The target is an acyl-CoA thioester hydrolase from Sphaerotilaceae.

Target sequence: MVFYANYLKFFERGRTEWLRGLGFSQEALRRDEAAMFVVSDTTVRYLRPARLDDEVVVTVRLAESGKASLVIDQQALRGGEVLAEGRIRIGCVDAQTLRPRRIPPNLLASIGPA

Starting binder sequence: SIHMRILGNTPGGLTAVLRLTPEVLEEAEEEEDYEHYAFLPMPKEIRERLAEFLRELDAVDRGLIDQ

All structures and binding outcomes described here are computational predictions rather than measurements.

## Round 1: G13E+L14N

The double mutation G13E+L14N is predicted to be deleterious and is not retained. Binder L14, in the second strand, lies against target E17, W18 and V60. Asparagine preserves the backbone hydrogen bond to target V60 but packs only on W18, while the glutamate at position 13 finds no lasting partner. A polar side chain probably covers this largely hydrophobic patch less well, although the two mutations cannot be judged separately.

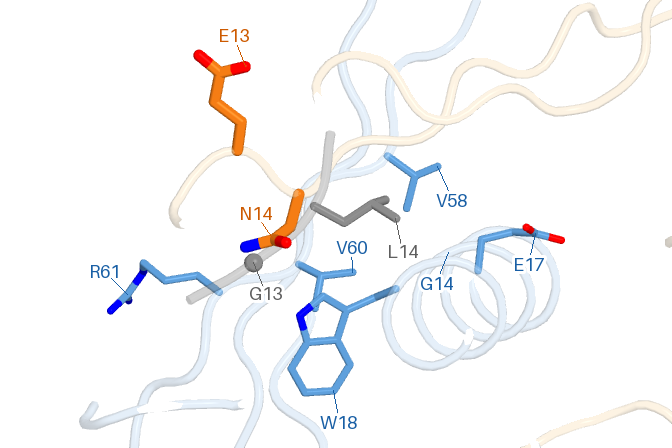
L14N and G13E near target E17, W18, V60 and R61, with old side chains in gray, new ones in orange and target residues in blue. Dashes in these pictures mark polar contacts in a single prediction; some don't hold up in repeat predictions, and the text doesn't count them.

## Round 2: A16V+L20F+E29V

With A16V+L20F+E29V, the design ranks far lower and is discarded. The variant has no reliable modelled pose, so only the original contacts can be read. Binder A16 and L20 pair through their backbones with the target strand, and L20 also nestles among target F10, A50, D54 and V56, whereas binder E29 hardly reaches the target. Extra bulk along the paired strand may be the difficulty.

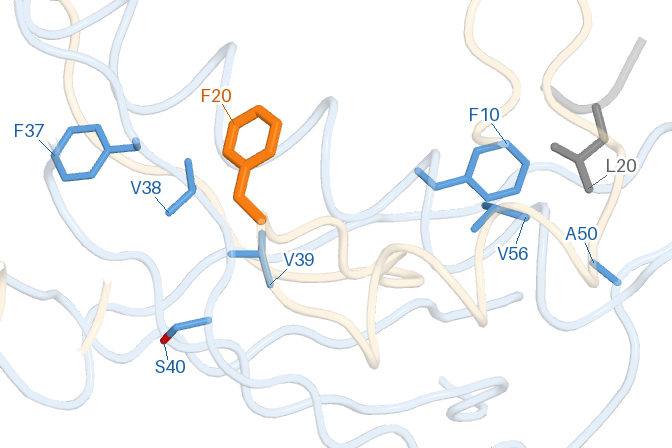
L20F, with the variant superimposed on the earlier pose, near target F10, A50 and V56.

## Round 3: E27D

E27D is predicted to be neutral, and the starting design stays in place. In the binder's first helix, E27 forms a backbone hydrogen bond with target K9. The shorter aspartate keeps the negative charge but only grazes that lysine, which suggests that the bond contributes little.

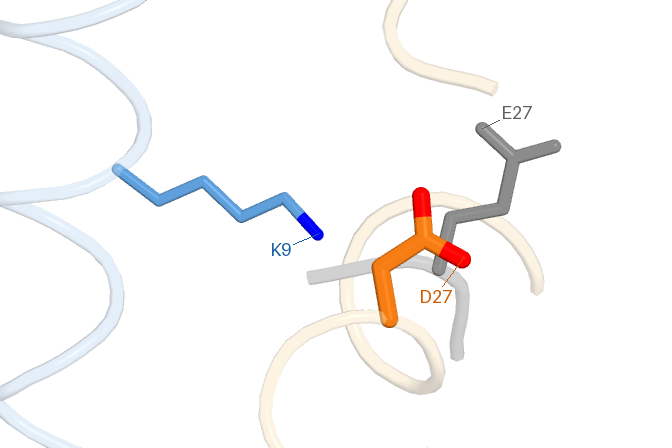
E27D beside target K9.

## Round 4: N9Q+L40P+L50R

N9Q+L40P+L50R is expected to enhance affinity and becomes the best design so far. In the binder's first strand, Q9 keeps the contacts with target W18, gives up a hydrogen bond to the E17 backbone and reaches G21. Neither replaced leucine had a persistent target contact. Now P40, in a binder loop, forms a backbone hydrogen bond with target V39, and R50, in the third helix, bonds to the backbone of target S40 and forms a salt bridge with D41. Arginine's length and charge suit this acidic site, but any of the three mutations could account for the gain.

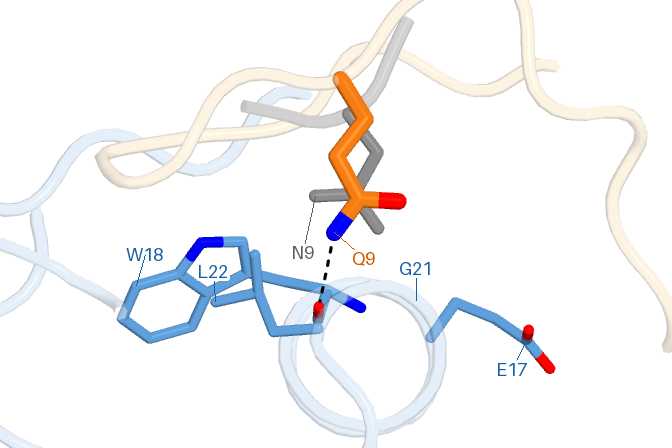
N9Q near target E17, W18, G21 and L22.

## Round 5: D61Q

D61Q leaves the ranking essentially unchanged and is not adopted. Binder D61, in the third helix, hydrogen-bonds to the backbone of target K67, A68 and S69 and forms a salt bridge with R89. Glutamine loses the salt bridge and some packing, yet still bonds to all of these backbone positions. A negative charge therefore appears dispensable here.

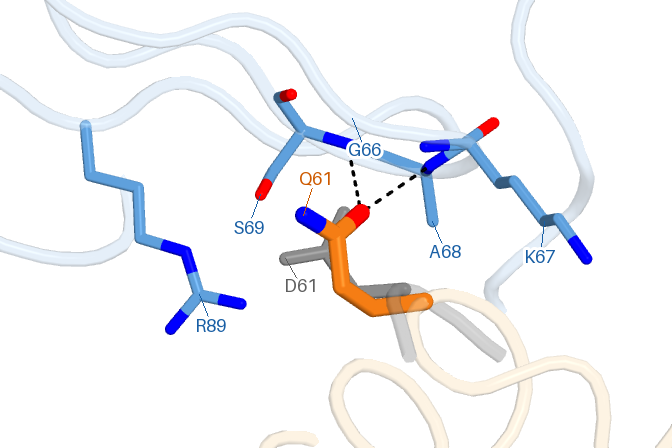
D61Q with target G66 to S69 and R89.

## Round 6: L20K+E27S+E56M

The modelled interface deteriorates sharply with L20K+E27S+E56M, and the round 4 design stands. Lysine at binder position 20 loses both the packing on target F10, D54 and V56 and the backbone pairing with D53 and D54. Binder S27 has no steady contact, and M56 still lies against target R99 and P100 but cannot form the salt bridge. Putting a charge in the hydrophobic site of L20 is the likeliest cause, though it is not tested alone.

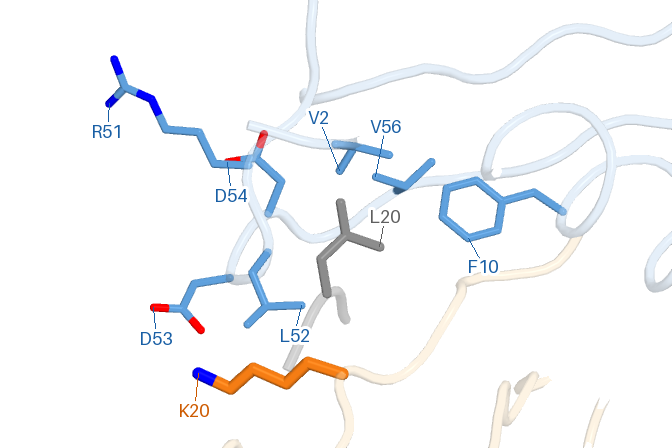
L20K near target F10, D53, D54 and V56.

## Round 7: G12K

For G12K the predicted effect is neutral, so the mutation is not carried forward. The binder's loop glycine forms a backbone hydrogen bond with target L62. Lysine retains it, packs on target L62 and A114, and bonds to the backbone of I111 and P113. These additions bring no evident benefit, perhaps because they involve a flexible side chain and the end of the target chain.

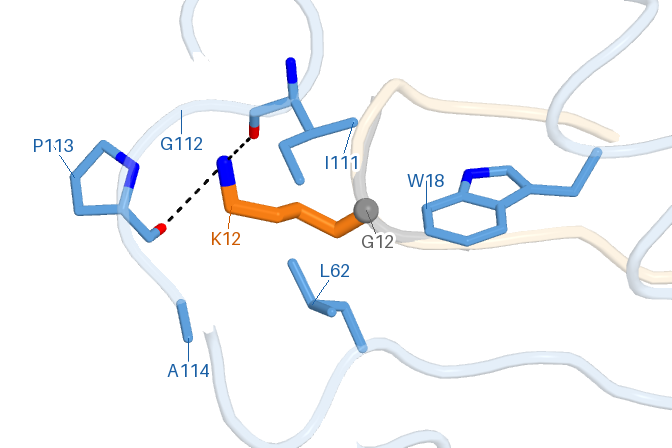
G12K near target L62, I111, P113 and A114.

## Round 8: D61E

D61E is predicted to be beneficial and joins the best design so far. Glutamate keeps the hydrogen bonds to target K67, A68 and S69, packs on G66 and K67 instead of G66, A68 and S69, and loses the R89 salt bridge. Its longer reach may place the carboxylate more comfortably against the backbone NH groups. Glutamine made very similar contacts with no gain, however, so the contacts do not fully explain the result.

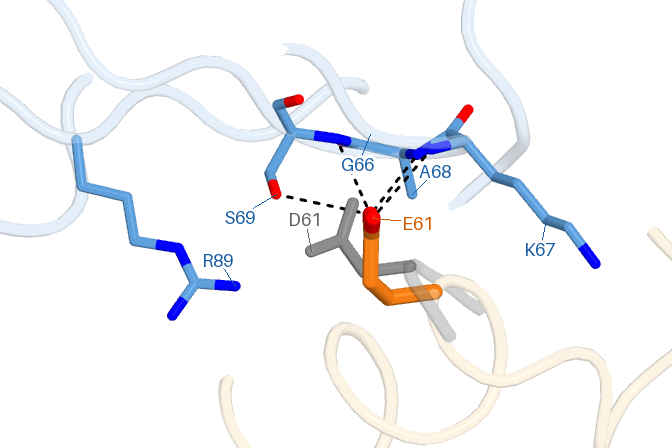
D61E with target G66 to S69 and R89.

## Round 9: E30I+E32Q+F53K

E30I+E32Q+F53K is expected to reduce affinity greatly and is rejected. Binder E30 had a backbone hydrogen bond with target K9, its loop neighbor E32 formed salt bridges with K9 and R13, and F53 in the third helix rested on target V38, V93 and P100. None of the replacements holds a steady contact, the pose shifts, and binder E45 and I46 leave target L98. Removing charge pairing and a hydrophobic anchor together plausibly explains the decline.

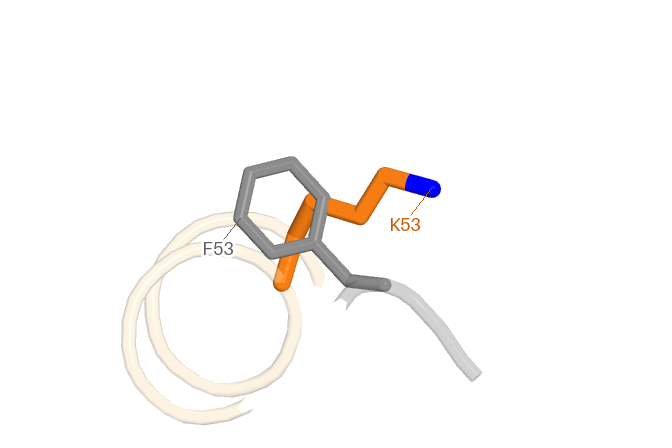
F53K, with the old binder superimposed on the new pose and no target residue close enough to be drawn.

## Round 10: P41I+R50L

The P41I+R50L variant ranks lower, leaving the round 8 design in place. Binder loop position 41 only brushes target V39 with either side chain. Returning position 50 to leucine trades the polar bonds to target S40 and D41 for packing on G91 and P100. Together with round 4, this supports arginine at position 50, although removing the proline may also loosen the loop.

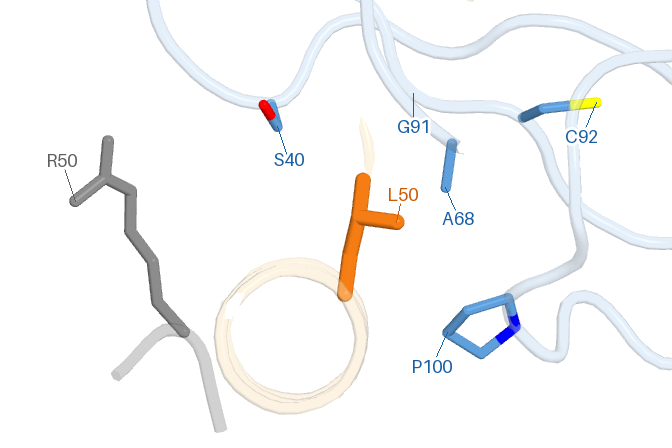
R50L, with the old binder superimposed on the new pose, near target S40, G91 and P100.

## Round 11: L14Y+F53E

L14Y+F53E is predicted to be strongly deleterious and is dropped. Tyrosine retains the contacts of binder L14 and adds target G14, whereas glutamate at position 53 loses target V38 and V93 and keeps only P100. The pose shifts. As in round 9, a charged residue seems a poor substitute for phenylalanine on this nonpolar surface, though the bulk of the tyrosine could contribute.

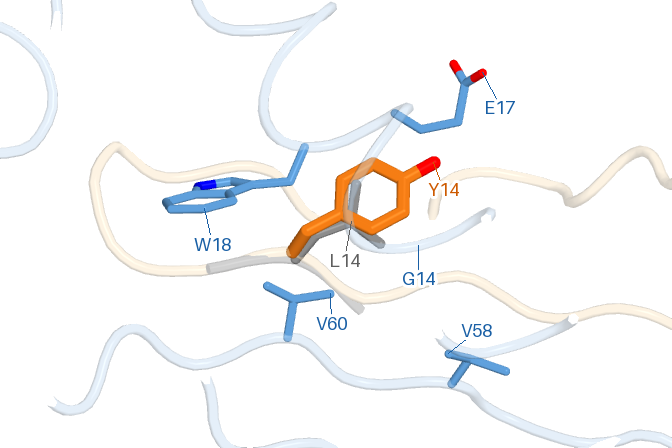
L14Y among target G14, E17, W18 and V60.

## Round 12: R5Y+L18M+M42S

R5Y+L18M+M42S ranks far below the best design so far, which is kept. In the binder's second strand, M18 maintains backbone pairing with target V56 but packs only on F10, where leucine covered both. Binder S42 loses methionine's contact with target S40, and Y5 loses a marginal one with E55. Binder I2 and M4 also leave target F10, so poorer burial of that ring may be part of the cost.

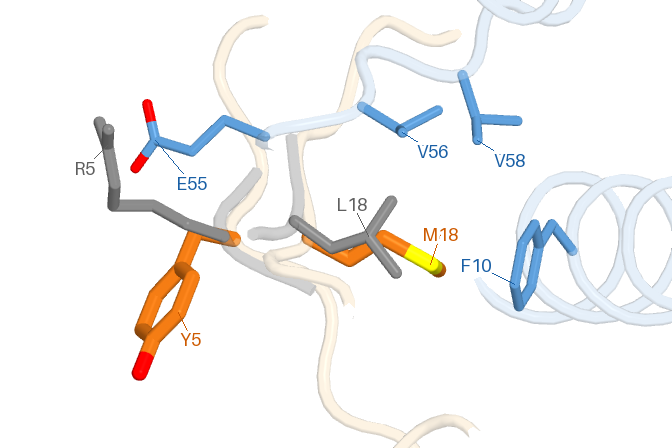
L18M and R5Y near target F10, E55, V56 and V58.

## Round 13: E56I+E61N

With E56I+E61N the modelled interface improves, and both mutations are carried forward. In the binder's third helix, I56 gives up the salt bridge to target R99 but stays on P100, a natural partner for an aliphatic side chain. Binder N61 keeps the hydrogen bonds to the backbone of target K67 to S69, and recovers the packing on A68 and S69 and the backbone pairing with K67 seen with aspartate. Neither acidic residue is evidently required, but which replacement helps is unresolved.

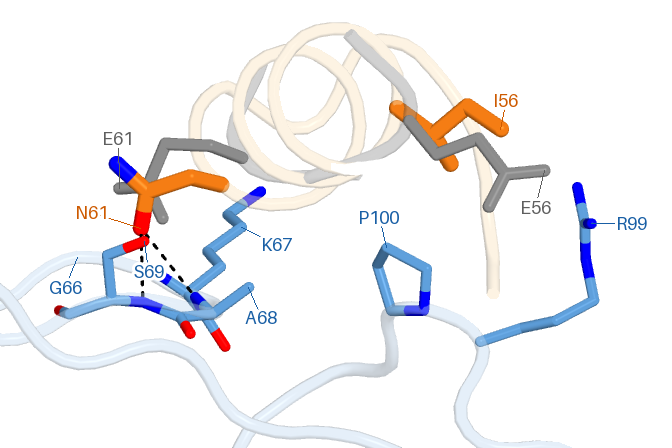
E61N and E56I near target G66 to S69, R99 and P100.

## Round 14: P11A+A51G+N61D

P11A+A51G+N61D is expected to reduce affinity and is set aside. Binder A11 keeps proline's contacts with target W18 and I111, position 51 remains without a steady partner, and D61 regains the salt bridge to target R89. The contacts thus offer no clear reason for the decline. Losing a loop proline and placing glycine in a helix may make the binder more flexible, or aspartate may simply suit the site less well than asparagine.

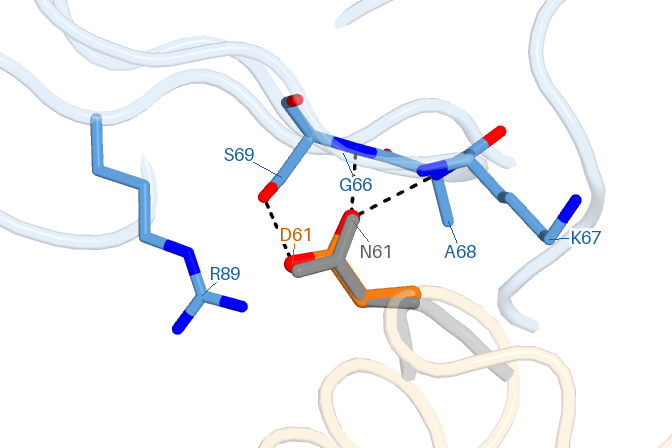
N61D with target G66 to S69 and R89.

## Round 15: G13L+L14I

The modelled interface deteriorates markedly under G13L+L14I, and the round 13 design is retained. Binder L13 gains packing on target R61, but I14 loses its packing on target E17 and V60, as asparagine did in round 1. Nearby, binder Q9 detaches from target W18 and G21. Isoleucine is as hydrophobic as leucine, so shape may matter at position 14. Both rounds also replace G13, however, and that glycine could itself be important.

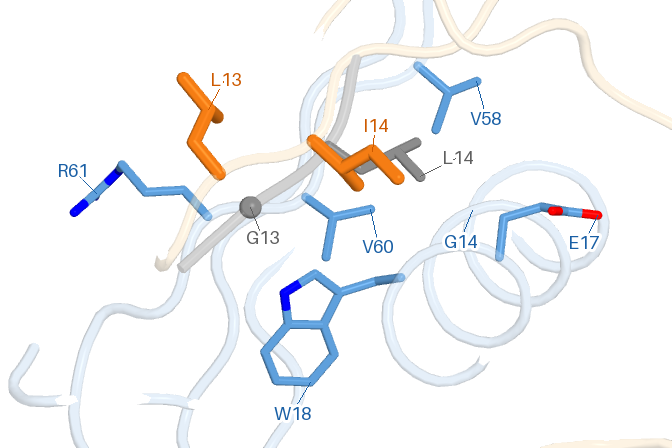
L14I and G13L near target E17, W18, V60 and R61.

## Round 16: L18A+V60W

L18A+V60W ranks much lower and is not kept. Like methionine before it, alanine at binder position 18 touches target F10 but no longer packs on V56. In the third helix, binder W60 adds target P100 to its contacts with A68, R101 and R102, while the adjacent N61 loses its backbone pairing with target K67. A gap at the strand, crowding at the helix, or both could be responsible.

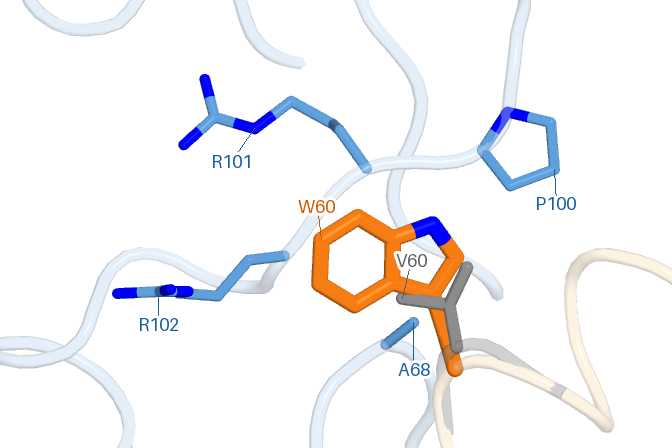
V60W near target A68, P100, R101 and R102.

## Round 17: A16Y+Y37Q+N61L

For A16Y+Y37Q+N61L, a large loss of affinity is predicted, and the variant is discarded. Binder Y16 extends to target F10, R13 and G14, while loop residue Q37 loses tyrosine's contacts with target E12 and Q26. Binder L61, with no polar side-chain group, forfeits the hydrogen bonds to target K67 to S69, and the pose shifts. The loss of these bonds is a plausible cause, as is bulk at position 16, which was also enlarged in round 2.

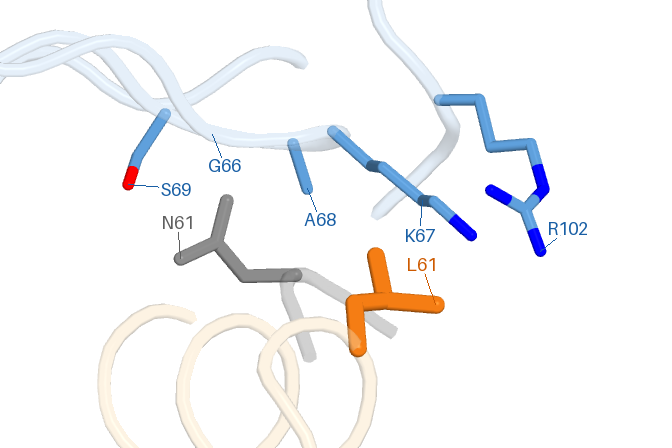
N61L with target G66 to S69 and R102.

## The resulting design

The best design overall comes from round 13 and differs from the start by N9Q+L40P+L50R+E56I+D61N. It ranks far higher than the starting binder, and its interface is predicted with confidence.

Final binder sequence: SIHMRILGQTPGGLTAVLRLTPEVLEEAEEEEDYEHYAFPPMPKEIRERRAEFLRILDAVNRGLIDQ

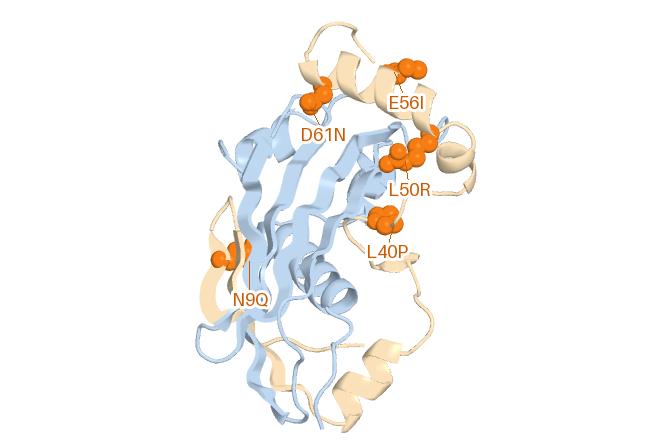
The final complex, with the target in pale blue, the binder in pale orange and side chains that differ from the start as orange spheres.

Since most mutations were tested in combination, preferences at single positions are largely inferred. The predictions favor a binder strand that pairs with the target backbone between D53 and L62, with leucines at binder positions 14, 18 and 20 covering target W18, V60, F10 and V56. Small residues are preferred at positions 13 and 16. In the binder's long loop, E32 and Y37 appear worth keeping, and P40 pairs with target V39.

Along the binder's third helix, the predictions favor arginine at position 50 facing target D41, phenylalanine at 53 over target V38, V93 and P100, and compact aliphatic residues at 56 and 60. Position 61 is best served by a polar group that bonds to the backbone of target K67 to S69, such as asparagine or glutamate, and salt bridges to target R89 and R99 appear unnecessary. The changes to avoid are charges at binder positions 20 and 53, substitutes for the strand leucines, added bulk at 13, 16 or 60, and a nonpolar side chain at 61.